# Mutational analysis of a nanobody against a MoaD/ThiS family protein

The target is a MoaD/ThiS family protein from Leptospirillum ferrooxidans: MSESEDQSPEATRSVTEEGTAPHHRVPTPIRVFNAQTGEHIEVPFQKRVSTLLLKLGLDSETVLVIQKDSLLLPGDSIDPQYEVEIRPVISGGSGS

The starting binder is a nanobody (VHH): QVQLVESGGGLVQAGGSLRLSCAASGSISSIILTGWYRQAPGKQRDFLAVISSRGRAKYADSVKGRFTISRDNAKNTAYLQMNSLKVEDTAVYYCAADVPSEERYDYWGQGTQVTVSS

Here is the predicted structure of the unmutated complex.
């Protein structure tokens, strides 16, 4: 059964059919929630956590990366269907 | 709500080992991460290790190879095995739990003192 990837409604450069993109040169963006700042952002597709962190200018020693309630390590692959949460390794209970 | 109780701290000679325990109770099925942190007097709290409910673990570079986090699902307890302890490991050690979703909360234990003598 062929599935089309869900196109985000804000992917201005990735919109293909109604969400229906023939997939040429329109990579699925990675949706990121930064738990420290409360910001949701999108970045171009990154296959691995390590490259995502590099793109965001984040040091893997300072953050935890969570997807689908699972901890991801720098060598793990990202599932672009689900949001990536990034939070500081210092507990978020104090807010920053 | 989740309650966390640390145990296993104490005085240990440099080069020695200690195992800390963090027993969780309450709404424990909601916990996705359990972690260990420490704070020495006058210093900021340091991250040491975290383990997910599925057993994946992450360590601070400063303790890789010396500390191991693990969990026992039947006892709802996480452990921090600390080997090759150094005087600079002296601190109050805290466990913390993270739960998912809309009103994400961090829960913390009261802390257990670890003192490493030279």
């Amino acid at each position: 059964m062929s599935e089309s990837e869900d196109q985000s409604p804000e992917a201005t450069r990735s919109v293909t059919e109604e969400g229906t993109a023939p997939h040429h040169r329109v990579p699925t963006p990675i949706r990121v929630f930064n738990a420290q700042t409360g910001e949701h952002i999108e970045v171009p597709f990154q296959k691995r956590v390590s490259t995502l962190l590099l793109k965001l200018g984040l040091d893997s020693e300072t953050v935890l990366v969570i997807q689908k309630d699972s901890l991801l390590l720098p060598g793990d692959s990202i599932d672009p269907q689900y949001e990536v949460e990034i939070r500081p390794v210092i507990s978020g209970g104090s807010g920053s | 709500q989740v309650q966390l109780v640390e145990s296993g701290g104490g005085l240990v000679q440099a080069g020695g080992s200690l195992r800390l325990s963090c027993a969780a109770s309450g709404s424990i099925s909601s916990i996705i991460l359990t972690g260990w942190y420490r704070q020495a007097p006058g210093k900021q709290r340091d991250f040491l290790a975290v383990i997910s409910s599925r057993g994946r673990a992450k360590y601070a570079d400063s303790v890789k190879g010396r500390f191991t986090i693990s969990r026992d699902n039947a006892k709802n307890t996480a452990y921090l095995q600390m080997n090759s302890l150094k005087v600079e490991d002296t601190a109050v050690y805290y466990c913390a739990a993270d739960v998912p979703s809309e009103e994400r909360y961090d829960y913390w234990g009261q802390g257990t003192q670890v003192t490493v003598s030279s």

Residues are numbered sequentially along each chain, not by an antibody scheme. Every structure and every rise or fall in binding described here is computed, and none has been checked by experiment.

The target site combines the hydrophobic side chains of L64, I66, L71, L73, V89 and I90 with the acidic E61, D69, D76 and E85 and the basic R87. The nanobody meets it with its three complementarity-determining loops (CDRs) and with framework residues Y37, F47 and D61. Each step mutates the incumbent, the best design so far, and is compared with it.

## S52R

Computed binding goes down sharply with S52R in CDR2. The original serine only grazes target L71, and the arginine variant cannot be placed reliably on the target. A long, charged side chain may simply not fit here, and the starting design remains the incumbent.

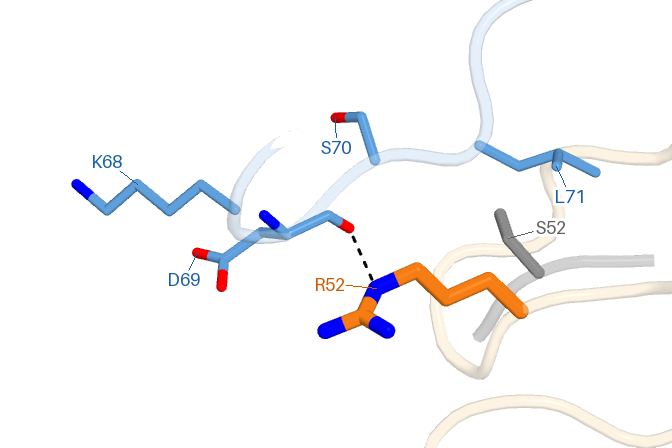
S52R near target K68, D69, S70 and L71, with the old side chain gray, the new one orange and target residues blue. The close-ups each come from a single predicted structure, whose polar contacts are dashed; the text follows the consensus of the predictions, so the two can differ.

## R56F

R56F, also in CDR2, is strongly disfavored by the calculation. Arginine lies against target L73 and forms a salt bridge with target D76. Phenylalanine could supply hydrophobic contact but no charge, so the missing salt bridge is a plausible cause, although the variant yields no dependable complex to confirm it.

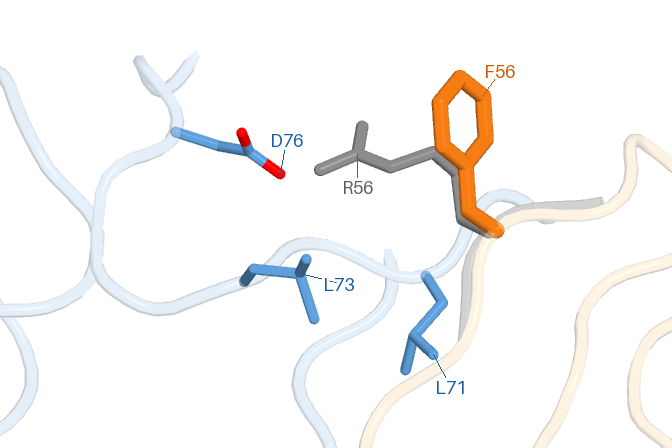
R56F laid onto the earlier pose, beside target L71, L73 and D76.

## L33P+S52E

Predicted binding is greatly reduced by L33P+S52E. In the incumbent, L33 of CDR1 rests on target I66 and S52 sits at the edge of target L71, while the variant's placement is uncertain. Proline may distort the backbone and glutamate may crowd a charge against leucine, but their effects cannot be separated.

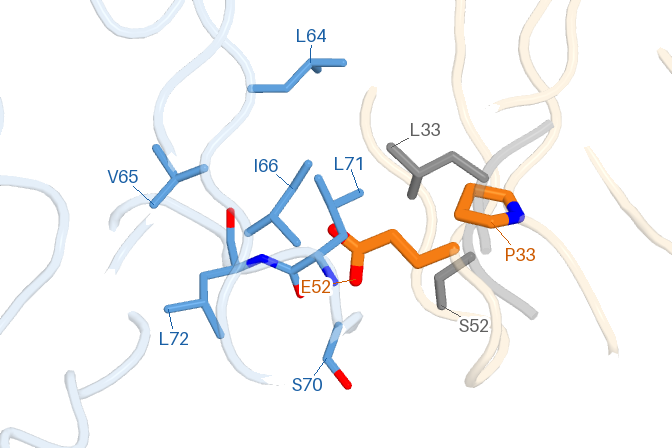
L33P+S52E laid onto the earlier pose, near target L64, I66, S70 and L71.

## V50R+D106L

V50R+D106L scores far below the incumbent. V50 in CDR2 lightly touches target L64 and L71, an unpromising setting for a large cation. D106 in CDR3 makes a salt bridge to target R87 and hydrogen bonds to target S91 and the G92 and G93 backbone, which a leucine side chain cannot do. No trustworthy pose emerges, and either mutation could be responsible.

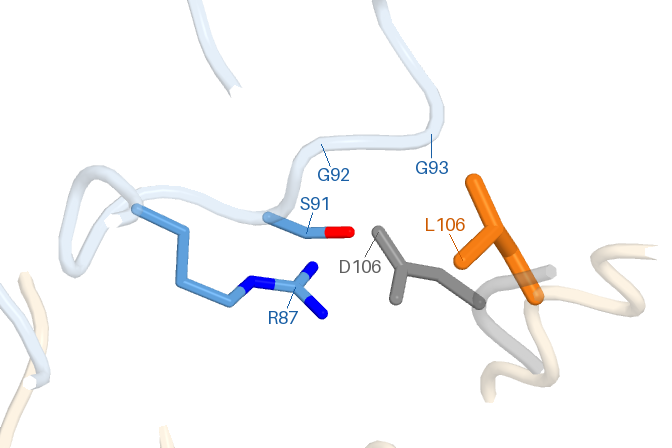
D106L laid onto the earlier pose, with target R87, S91, G92 and G93.

## D106E

D106E is predicted to be tolerated, with no gain that would displace the incumbent. The longer glutamate still leans on target S91 but loses the aspartate's hydrogen bonds and its salt bridge to target R87. These polar contacts apparently contribute little net benefit in this design, perhaps because water competes for them.

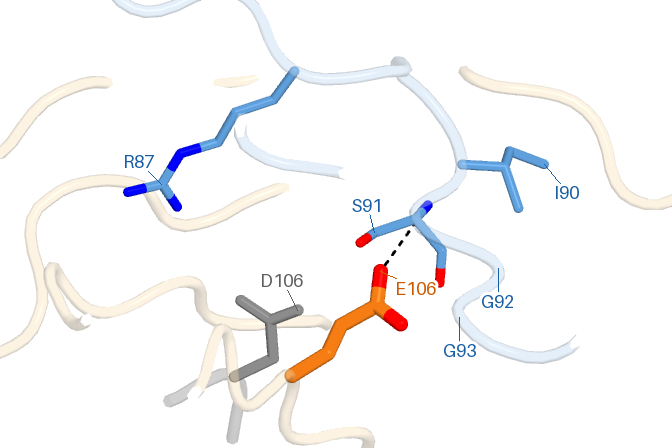
D106E beside target R87 and the stretch from I90 to G93.

## D98Q+D106G

With D98Q+D106G in CDR3, predicted binding is essentially unchanged, and the pair is not kept. Both aspartates form salt bridges with target R87, whereas Q98 only brushes target L64 and R87 and G106 makes no lasting contact. Either these bridges are dispensable, or a gain at one position offsets a loss at the other.

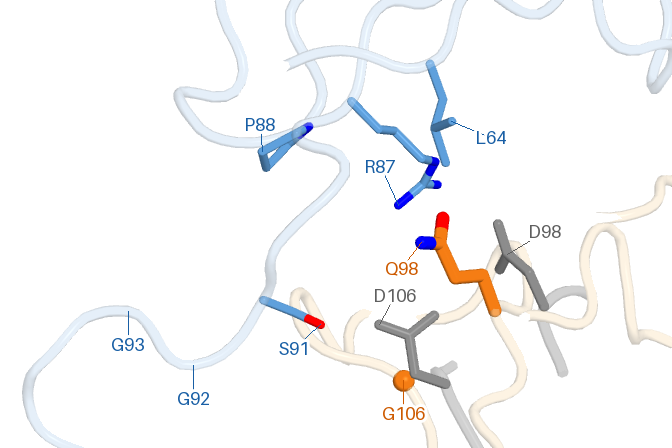
D98Q+D106G near target L64, R87, S91, G92 and G93.

## R56Y+A57T

The calculation disfavors R56Y+A57T in CDR2. Tyrosine cannot reproduce the salt bridge from R56 to target D76, and threonine adds bulk where A57 just reaches target L71 and L73. The result agrees with R56F in suggesting that the arginine matters, though the second mutation and an unreliable pose limit that inference.

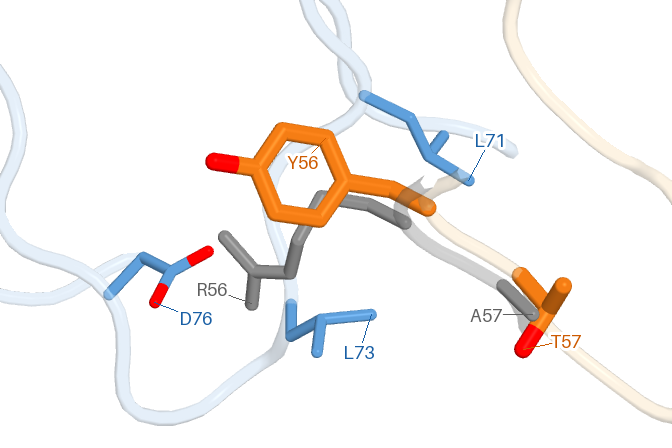
R56Y+A57T beside target L71, L73 and D76.

## L33A+K58G

L33A+K58G is predicted to be severely damaging. L33 covers target I66, while K58 in CDR2 lies along target L64 and L73 and hydrogen-bonds to the backbone of target S60. Truncating both probably removes useful hydrophobic contact as well as the hydrogen bond, and no convincing binding arrangement remains.

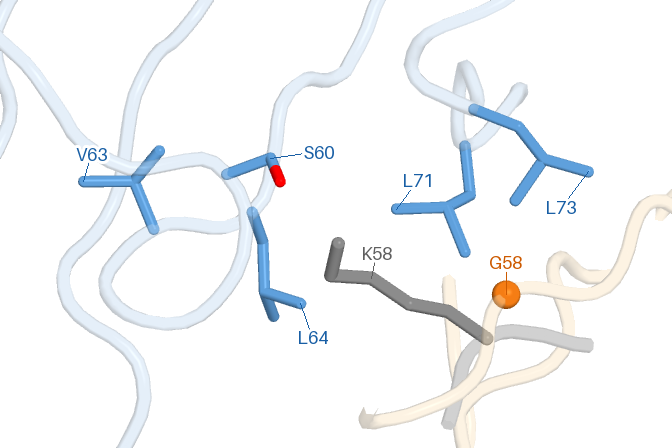
K58G with target S60, V63, L64, L71 and L73.

## D98L

Computed binding goes up sharply with D98L, which is carried forward in a new incumbent. The aspartate's salt bridge with target R87 gives way to leucine packing against the same residue. Arginine offers an aliphatic stem and a flat face as well as a charge, and leucine may use that surface without the cost of stripping water from a carboxylate.

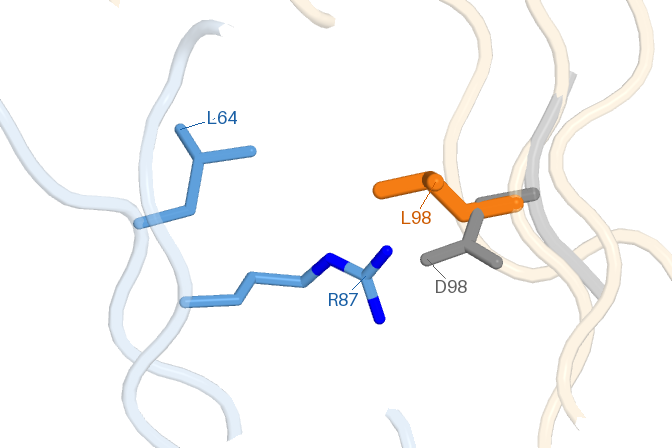
D98L beside target L64 and R87.

## R54Q+K58F

R54Q+K58F in CDR2 scores below the new incumbent. Q54 gives up the arginine's hydrogen bond to target S70. F58 contacts target L64 and L73 but cannot make the lysine's hydrogen bond to the target S60 backbone. Hydrophobic contact alone may be insufficient at position 58, although this step does not isolate it.

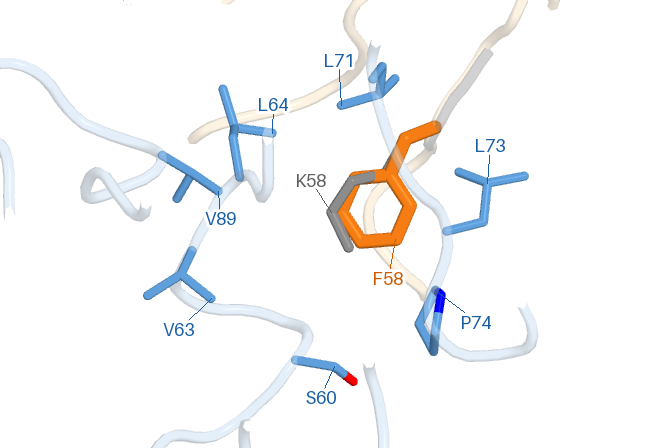
K58F among target S60, V63, L64, L71 and L73.

## K58R+D106A

Predicted binding is reduced by K58R+D106A. R58 keeps the contacts with target S60 and L64 and adds a hydrogen bond to the target V63 backbone. A106, however, loses the salt bridge to target R87 and the hydrogen bond to target S91, and binder R54 lets go of target S70. Since other replacements of D106 were tolerated before D98L, the decline cannot confidently be assigned to alanine.

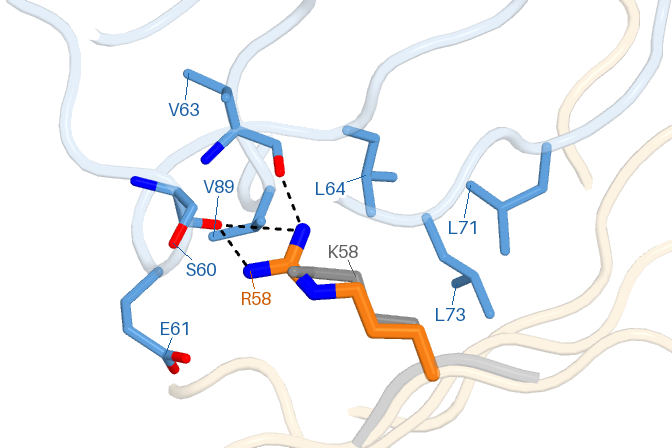
K58R among target S60, E61, V63, L64 and L73.

## E102P

E102P in CDR3 scores about level with the incumbent and is not adopted. Neither glutamate nor proline makes persistent contact with the target. The pose shifts and binder R104 no longer sits close to the like charge of target R87, but no net advantage follows.

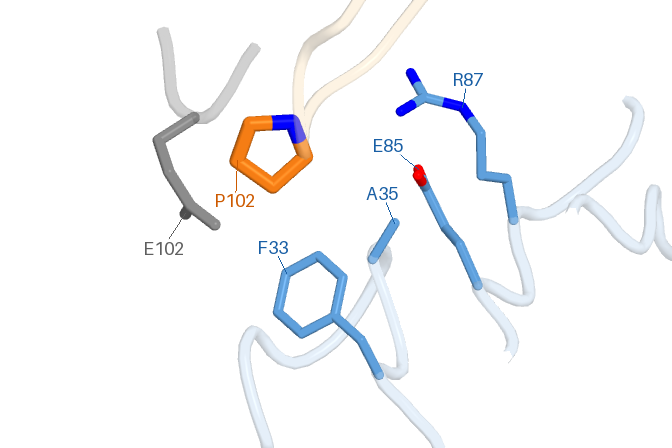
E102P with the old binder laid onto the new pose, near target F33, A35, E85 and R87.

## L98N

Computed binding goes down with L98N, so leucine stays. Asparagine scarcely reaches target R87, against which leucine packs, and a new contact between binder V50 and target L64 does not compensate. Because the two side chains are similar in size, the comparison suggests that nonpolar character is what helps here.

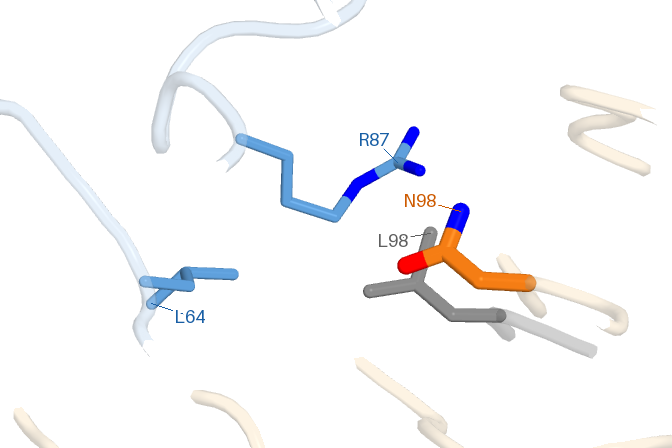
L98N beside target L64 and R87.

## S52T

S52T is disfavored by the calculation. Serine and threonine both make only glancing contact with target L71, so the contacts do not explain the difference. The result is consistent with a position that has little room even for an added methyl group.

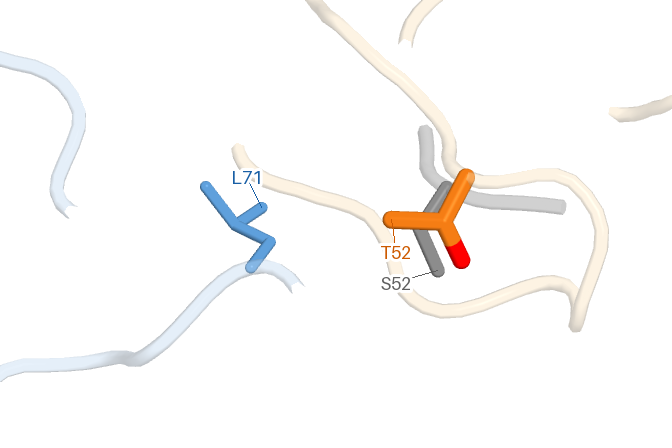
S52T beside target L71.

## S52I

S52I scores far below the incumbent. Isoleucine packs against target S70 and L71, making more contact than serine, but binder R54 loses its hydrogen bond to target S70 and binder D61 its packing on target E61. The added bulk may disturb how the rest of the nanobody sits, a reading that fits every larger residue tried at position 52.

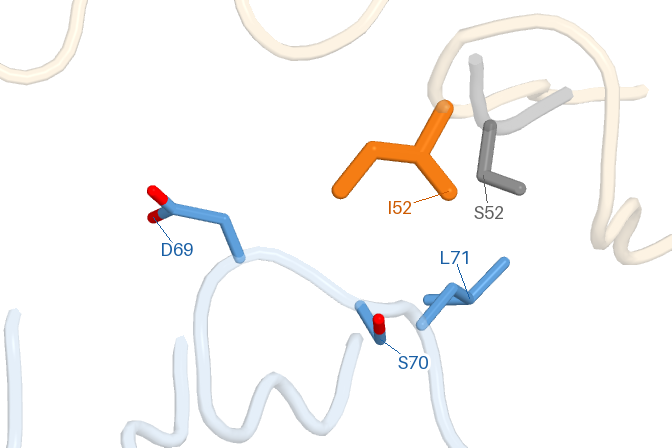
S52I beside target D69, S70 and L71.

## V50L

V50L is predicted to be damaging. Leucine presses on target L64, which valine only skims, while binder L33 loses its contact with target I66. As with S52I, a local gain in packing seems to come at the expense of contact elsewhere.

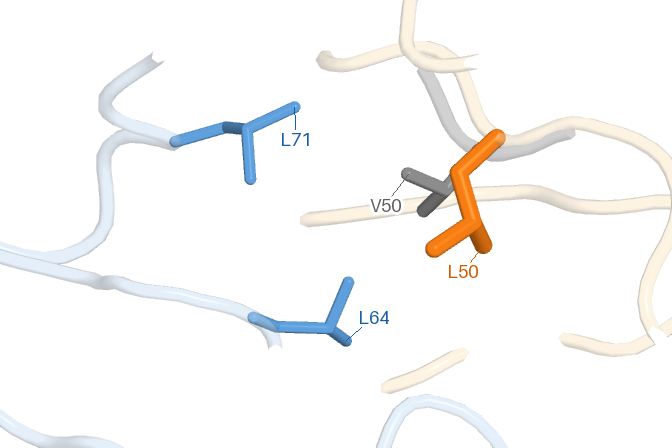
V50L beside target L64 and L71.

## R56E+R104S

With R56E+R104S, predicted binding is reduced. E56 loses the contacts with target L73 and D76, whose charge it now shares, and only brushes target S70 and L71. In CDR3, S104 removes a positive charge near target R87 but also the salt bridge to target E85. Either lost bridge could account for the decline.

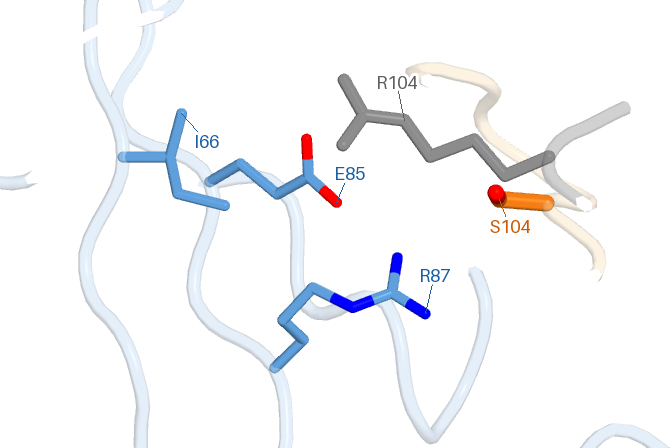
R104S with target I66, E85 and R87.

## R54Q+Y105T

With R54Q+Y105T, predicted binding is improved, and both mutations enter the incumbent. Q54 trades a hydrogen bond to target S70 for a faint touch, and position 105 in CDR3 has no stable target contact before or after.

The gains appear elsewhere. Binder V99 makes a backbone hydrogen bond to target R87, binder S101 hydrogen-bonds to target E85, and binder F47 reaches target I90. Meanwhile target R87 loses both its packing with binder L98 and its closeness to binder R104. The smaller residue at 105 may let CDR3 settle differently, but neither mutation is tested alone.

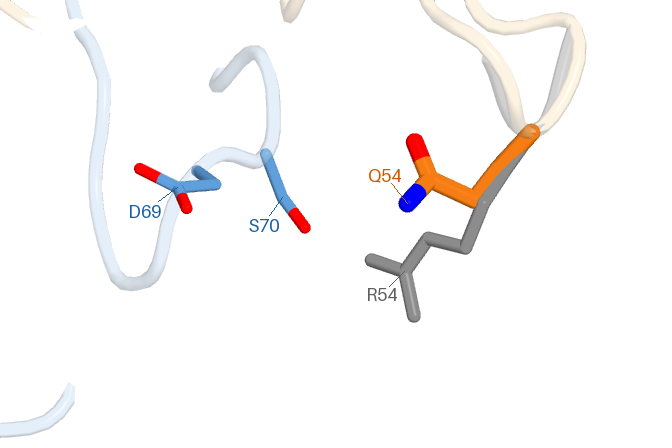
R54Q beside target D69 and S70.

## The final design

The best design overall carries R54Q+D98L+Y105T: QVQLVESGGGLVQAGGSLRLSCAASGSISSIILTGWYRQAPGKQRDFLAVISSQGRAKYADSVKGRFTISRDNAKNTAYLQMNSLKVEDTAVYYCAALVPSEERTDYWGQGTQVTVSS

It scores far above the starting nanobody, and its modelled interface is of moderate confidence.

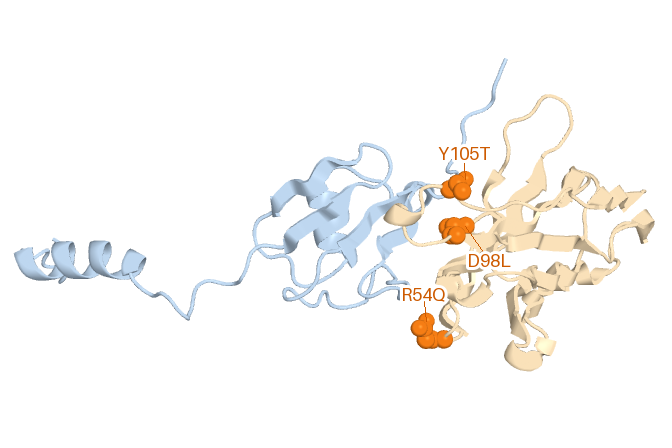
The final complex, with the target pale blue, the binder pale orange and the side chains of R54Q+D98L+Y105T as orange spheres.

## What the target wants from a binder

The predictions favor a binder that covers the target's hydrophobic side chains and places polar partners around them. In CDR1, the aliphatic I32 and L33 cover target I66, with L33 also reaching target L71. The framework aromatics Y37 and F47 cover target V89 and I90, although they, like I32 and D61, are untested by mutation. In CDR2, the favored residues are arginine at 56, for target L73 and D76, and lysine at 58, for target L64 and the S60 backbone. The evidence for L33 and K58 comes only from paired mutations.

In CDR3, the calculation prefers leucine at 98 to aspartate or asparagine, even though its packing on target R87 does not persist in the final model. It also favors T105 together with Q54 in CDR2, a combination in which V99 and S101 hydrogen-bond to target R87 and E85. Binder D106 retains a salt bridge to target R87, but glutamate is tolerated there in the starting design, and position 102 accepts proline.

The predictions argue against enlarging binder V50 or S52, removing the positive charge at 56, or truncating L33 and K58 together. Near target L64 and L71 in particular, they favor keeping the small valine and serine over bulkier side chains that gain contact locally and lose it elsewhere.